# Side-chain changes in a minibinder against a sensor histidine kinase

The target was a PAS/PAC sensor hybrid histidine kinase from Burkholderiaceae.

Target sequence, possibly a single domain: MQQTDRVPSQVLWQIPVRTTRAEEPRVLIADDDLNATRAICLALEDADFSVRAVHTGLDAVTLVRKWRPGVVLLDLTMPLGDGWEAAEAIRAIDVSMLMLAHTSRTSREDWTRAQRTGFNGYFVKPTELDGMIAVLRDFFAVRES

Starting binder sequence: MNEKEKLKKGIEELKPKLKNSSDSTKKKILEFVEKAFEKVTDEDSPDFLLIEELVEYLSKKQQ

In silico complex, binder last:
Amino acid sequence: MQQTDRVPSQVLWQIPVRTTRAEEPRVLIADDDLNATRAICLALEDADFSVRAVHTGLDAVTLVRKWRPGVVLLDLTMPLGDGWEAAEAIRAIDVSMLMLAHTSRTSREDWTRAQRTGFNGYFVKPTELDGMIAVLRDFFAVRES
Amino acid sequence: MNEKEKLKKGIEELKPKLKNSSDSTKKKILEFVEKAFEKVTDEDSPDFLLIEELVEYLSKKQQ
């Protein structure tokens, strides 16, 4: 493997700043892999997040409107590019949401596209769970003056 | 020791640590791991990698 083809396993570009306390730290996971979804839900619930999962991009967009999560974890490998279409729709709905790509893809092209699409970060599967939890906790933390 | 045997060893080390724990969420994670491990046949599969991450997560939390 060549040095130029590697992407970081976890990267963040810009995290929206929270200035108010969230009543509930809501995380939406959109991933068509039932085992991966269940496992991550269990880990995040163990870390005291309120977690919901959907398995299509359309359902992700619907639940963003209805449930208003603070964080969306989107799988880019959902069929027919559904994750990219969902990301565009979600960013159009809410610019303040933390939208994270969560994918097995490691290509520079996908990494660059995620940045241009409006993702705030890119997590390569298998995700280091403690790192993910730390990012989410920091995002939901109330900033004090 | 191959990767599957290493993972099984990690699972077996977690069992006694969680057996008497009152932490119901971590017990659910271990139950998921055990069930998923019985189905895995390919060390390169997404499911195998997922189980590895959960075992590492639980191991760090058992300090």

All structures and outcomes described here were computed, and none was measured in an experiment.

Trial 1. L49Q, in the binder's third helix, ranked higher than the starting design and was kept. The leucine had only grazed target P126, whereas the glutamine rested against that loop residue. A longer, flexible side chain may have reached the proline more easily. The gain came even though binder K61 now sat near target R137, another positive charge.

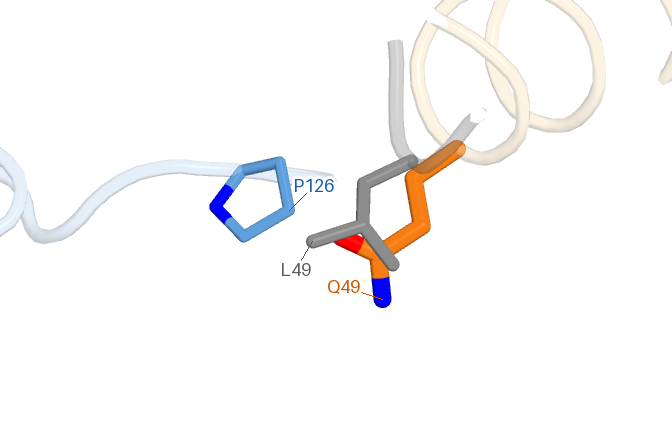
L49Q beside target P126, with the old side chain in gray, the new one in orange and the target in blue. Only one of the repeated predictions is pictured each time, with dashes for its possible hydrogen bonds; only those that persist from model to model count as bonds in the text.

Trial 2. With L50T, also in the third helix, predicted affinity fell sharply, and the change was dropped. The leucine had covered target A36 and A39, and the variant could not be placed reliably on the target. Alanines offer a low, nonpolar surface, and the shorter, more polar threonine probably covered too little of it in this design.

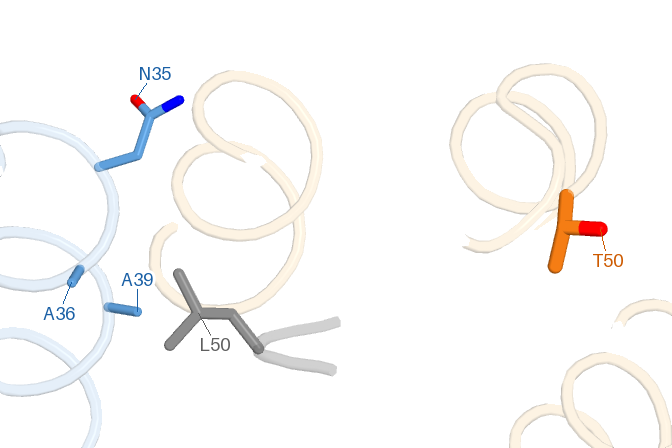
L50T laid onto the earlier design's pose, with target N35, A36 and A39.

Trial 3. The third-helix change E53L gave a better predicted binder and was carried forward. The glutamate had lain against target T127 and L129 and formed a hydrogen bond to the backbone of L129. Leucine gave up that bond but kept both neighbors, suggesting that nonpolar contact was worth more here than a charged group that is costly to remove from water.

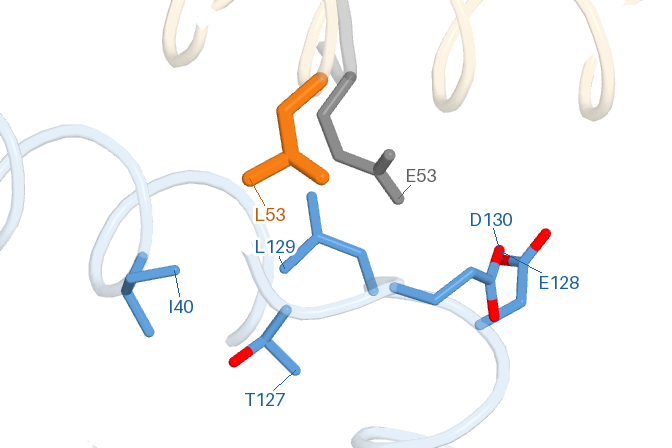
E53L among target I40, T127, E128, L129 and D130.

Trial 4. V40T, in a binder loop, ranked lower than the best design so far, so valine stayed. Neither side chain made lasting contact with the target, but binder D47 lost its packing against target N35. The added hydroxyl may have acted indirectly, by disturbing the loop that leads toward the third helix.

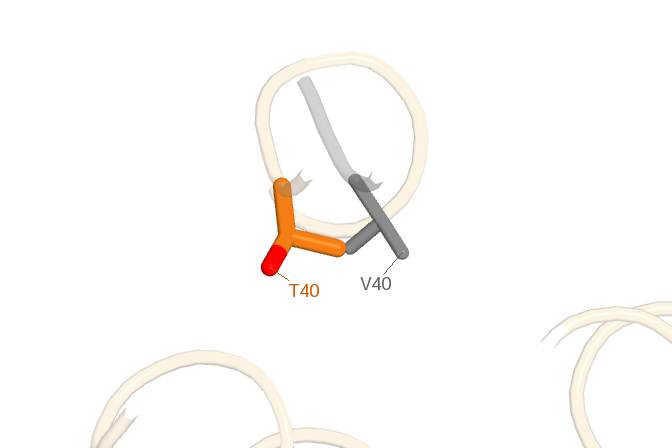
V40T, with no target residue near enough to be drawn.

Trial 5. F32A, in the second helix, made a much poorer predicted binder and was discarded. The phenylalanine had spanned N35, R38, A39 and L42 on a target helix. With alanine, no dependable binding arrangement emerged, presumably because a methyl group could not replace the broad surface of the ring.

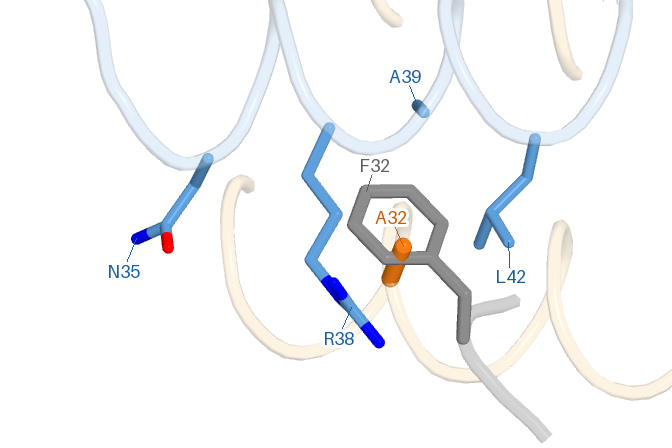
F32A facing target N35, R38, A39 and L42.

Trial 6. Together, F32E in the second helix and K61H in the third ranked far lower, and neither was kept. The glutamate formed a salt bridge with target R38 and still touched L42, but lost the ring's contacts with N35 and A39. The histidine made a hydrogen bond to target D130, which the lysine had only brushed, while binder T25 lost its hydrogen bond to target D46. Removal of the ring was a plausible cause, given trial 5, although the two changes were not separated.

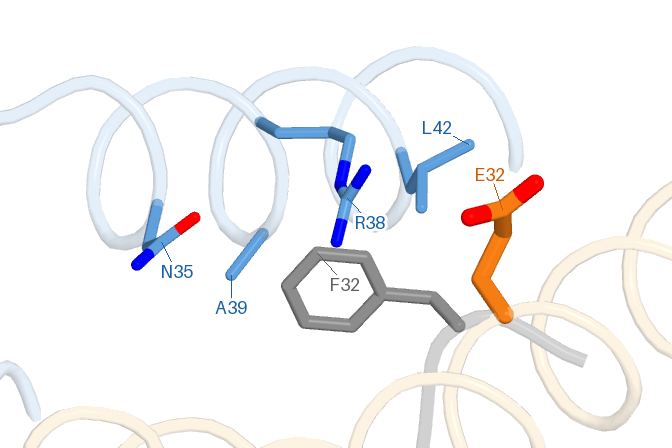
F32E with target N35, R38, A39 and L42.

Trial 7. Predicted affinity fell steeply when D47A and K60M were combined in the third helix, and both were rejected. Binder D47 had touched target N35 and formed a hydrogen bond to it, while binder K60 had made salt bridges with target E128 and D130. The nonpolar replacements could supply none of these polar bonds, and the variant's position on the target was uncertain. Either loss, or both, could have been responsible.

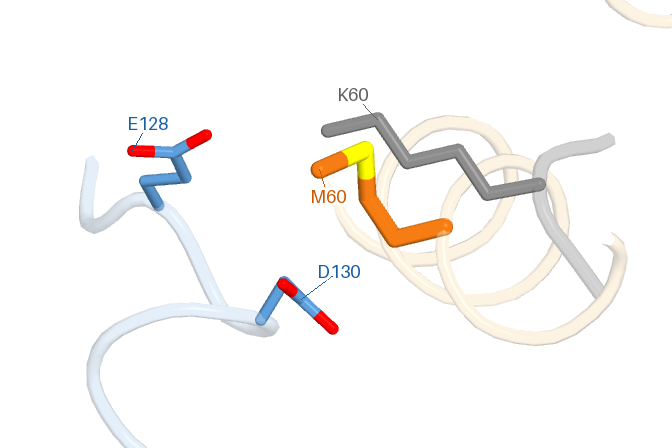
K60M near target E128 and D130.

Trial 8. T25K, in the second helix, ranked higher and became part of the best design so far. The threonine had contacted only target D46, with which it shared a hydrogen bond. The lysine lay along target E45 and D46, donated a hydrogen bond to the backbone of E45 and formed a salt bridge with D48. Its charge suited this acidic patch, but its longer reach could also have explained the gain.

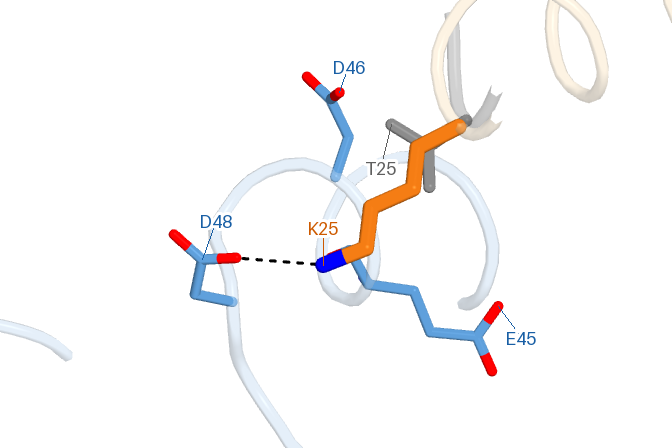
T25K alongside target E45, D46 and D48.

Trial 9. D47E, early in the third helix, ranked far lower and was set aside. The aspartate had nestled against target N35 and formed a hydrogen bond to it, whereas the glutamate hardly met that residue. Because the charge was unchanged, the extra methylene probably spoiled the geometry of a short polar contact.

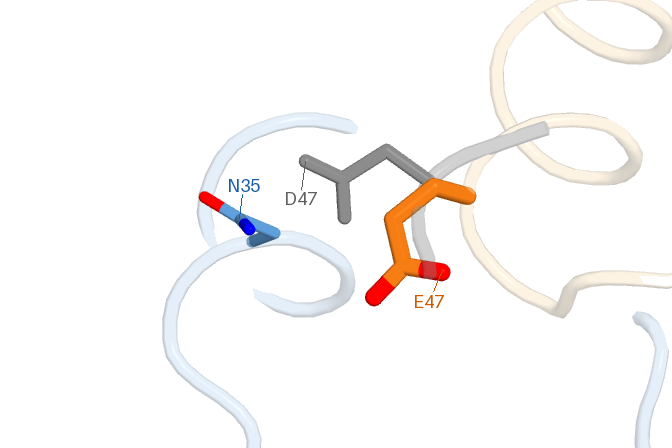
D47E next to target N35.

Trial 10. The third-helix pair L54W and Y57R produced a far poorer predicted binder and was not retained. The leucine had sat on target A39, and the tyrosine had lain against target D46, L129 and I133, with a hydrogen bond to D46. No trustworthy complex was obtained for the variant. Tryptophan may have been too bulky, or arginine a poor match for the nonpolar L129 and I133, but their effects could not be told apart.

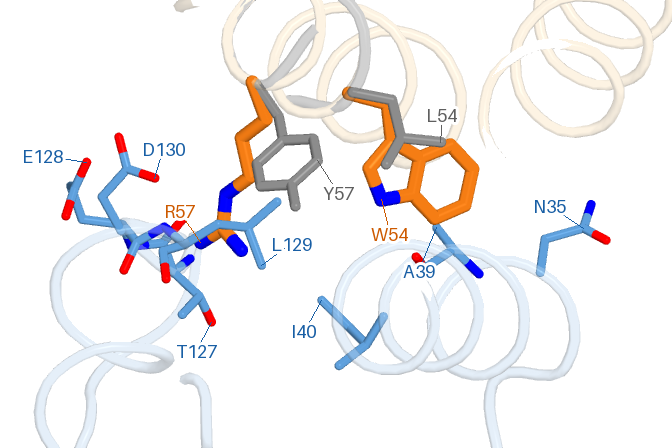
L54W and Y57R laid onto the earlier design's pose, with target N35, A39, I40 and T127 through D130.

Trial 11. After K26N, in the second helix, predicted affinity fell a long way, so lysine remained. It had rested against target D46 and formed a salt bridge with it, and the variant had no well-defined placement. Asparagine is shorter and neutral, so it likely lacked both the reach and the charge for that pairing.

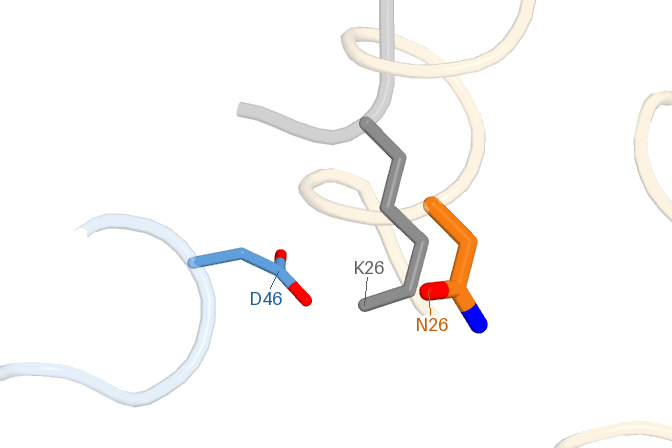
K26N opposite target D46.

Trial 12. Binder changes A36L, in the second helix, and L50T, in the third, together ranked higher, and both were adopted. The binder's alanine had made no consistent target contact, but leucine in its place reached target N35. Threonine at position 50 only skimmed target N35, A36 and A39, which the old leucine had covered, and binder K28 gained contact with target L42. Since L50T alone had ranked far lower in trial 2, the new leucine may have compensated for the lost one. However, A36L was never tried alone, and the binder had acquired other changes in between.

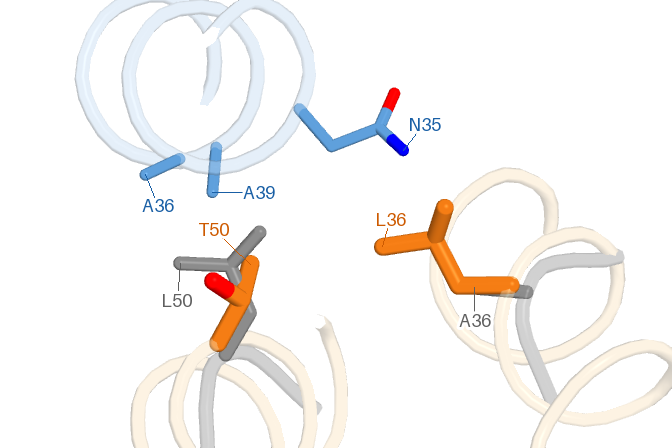
Binder changes A36L and L50T with target N35, A36 and A39.

Trial 13. K25M, in the second helix, left predicted affinity about the same, and the best design so far kept its lysine. Methionine gave up the salt bridge to target D48 and the backbone hydrogen bond to E45, but still lay along E45 and D46 and also reached L42. Extra nonpolar contact may have offset the lost bonds, suggesting that length mattered more here than charge.

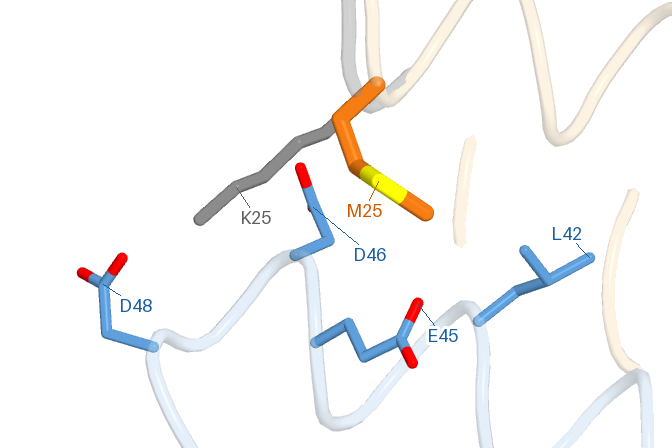
K25M with target L42, E45, D46 and D48.

Trial 14. The second-helix change F32R ranked far lower and was abandoned. The ring's contacts with target N35, R38, A39 and L42 gave way to a complex that could not be modelled with confidence. Arginine is large, but it would bring a positive charge near target R38. Like alanine and glutamate, it probably failed to supply a broad nonpolar face.

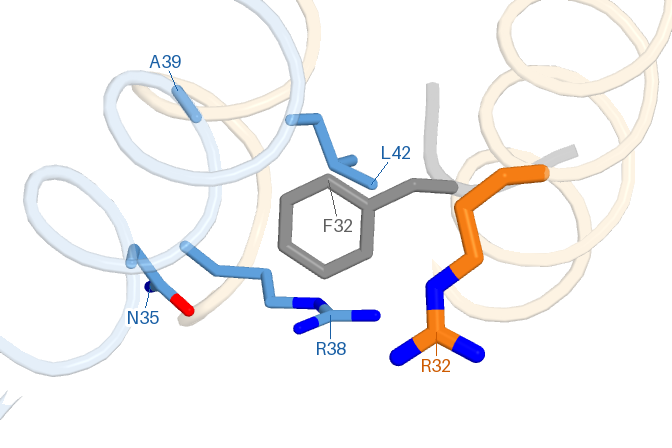
F32R against target N35, R38, A39 and L42.

Trial 15. E56K and K61R, both in the third helix, ranked about level with the best design so far and were not carried forward. Position 56 made no persistent target contact with either charge. The arginine formed a salt bridge with target D130, which the lysine had scarcely touched. That added bond brought no net gain for the pair, and the contacts did not show why.

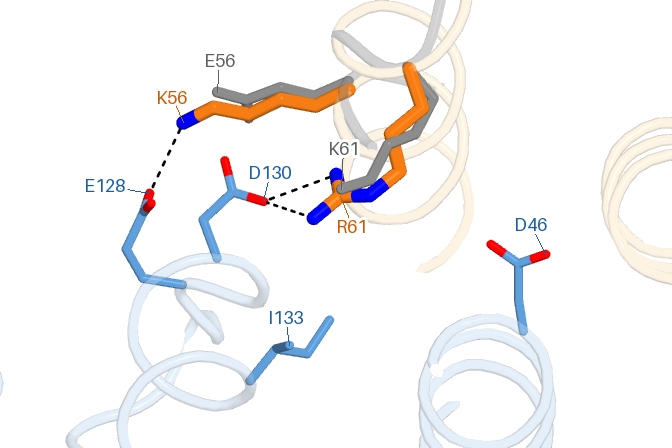
E56K and K61R with target D46, E128, D130 and I133.

Trial 16. Combining F32P in the second helix with L54G in the third gave a much poorer predicted binder, and both were discarded. The changes removed the ring that had spanned target N35, R38, A39 and L42 and the leucine that had met A39, leaving no credible bound arrangement. Proline and glycine also tend to destabilize helices, so the fold may have suffered along with the packing.

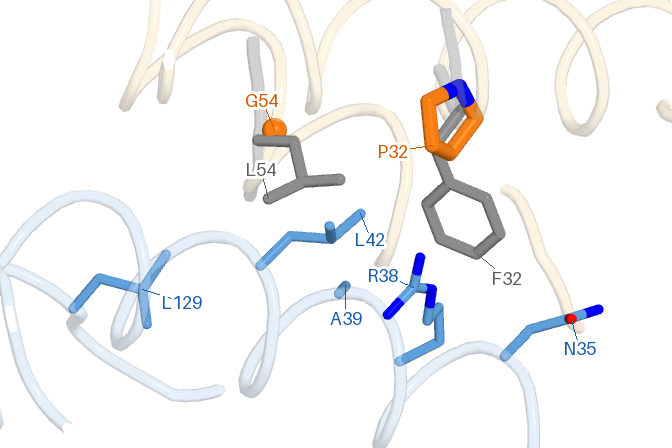
F32P and L54G laid onto the earlier design's pose, with target N35, R38, A39, L42 and L129.

The best design overall came from trial 12. It carried T25K, A36L, L49Q, L50T and E53L, ranked far higher than the start and had a confidently predicted interface.

Final binder sequence: MNEKEKLKKGIEELKPKLKNSSDSKKKKILEFVEKLFEKVTDEDSPDFQTIELLVEYLSKKQQ

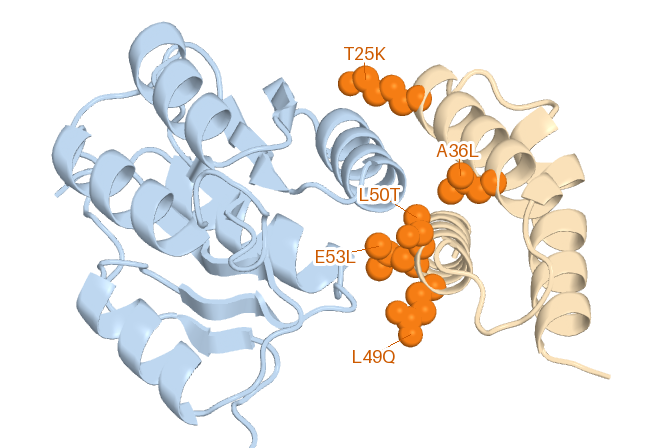
The whole final complex, with the target in pale blue, the binder in pale orange and side chains that differ from the start as orange spheres.

Against this target, the predictions favored a largely nonpolar center. Binder F32 spread its ring over target N35, R38, A39 and L42, supported by binder I29 on L42, L36 on N35 and L54 on A39. Binder L53 and Y57 covered target L129, with the tyrosine also reaching A43 and I133 and forming a hydrogen bond to D46.

Around that center, the favored designs had a lysine at binder position 26 for target D46, a short aspartate at 47 for target N35 and a long side chain, lysine or methionine, at 25 beside target E45. Binder K60 paired with target E128 and D130, although its contribution, like those of binder L54 and Y57, was never isolated. Glutamine was preferred to leucine at 49, but its contact with target P126 was not a steady part of the final interface.

The predictions argued against replacing the binder's F32, shortening and neutralizing K26, lengthening D47, making V40 polar or shrinking L50 without adding bulk nearby. New salt bridges did not reliably raise predicted affinity, so well-fitted packing appeared to be the safer priority.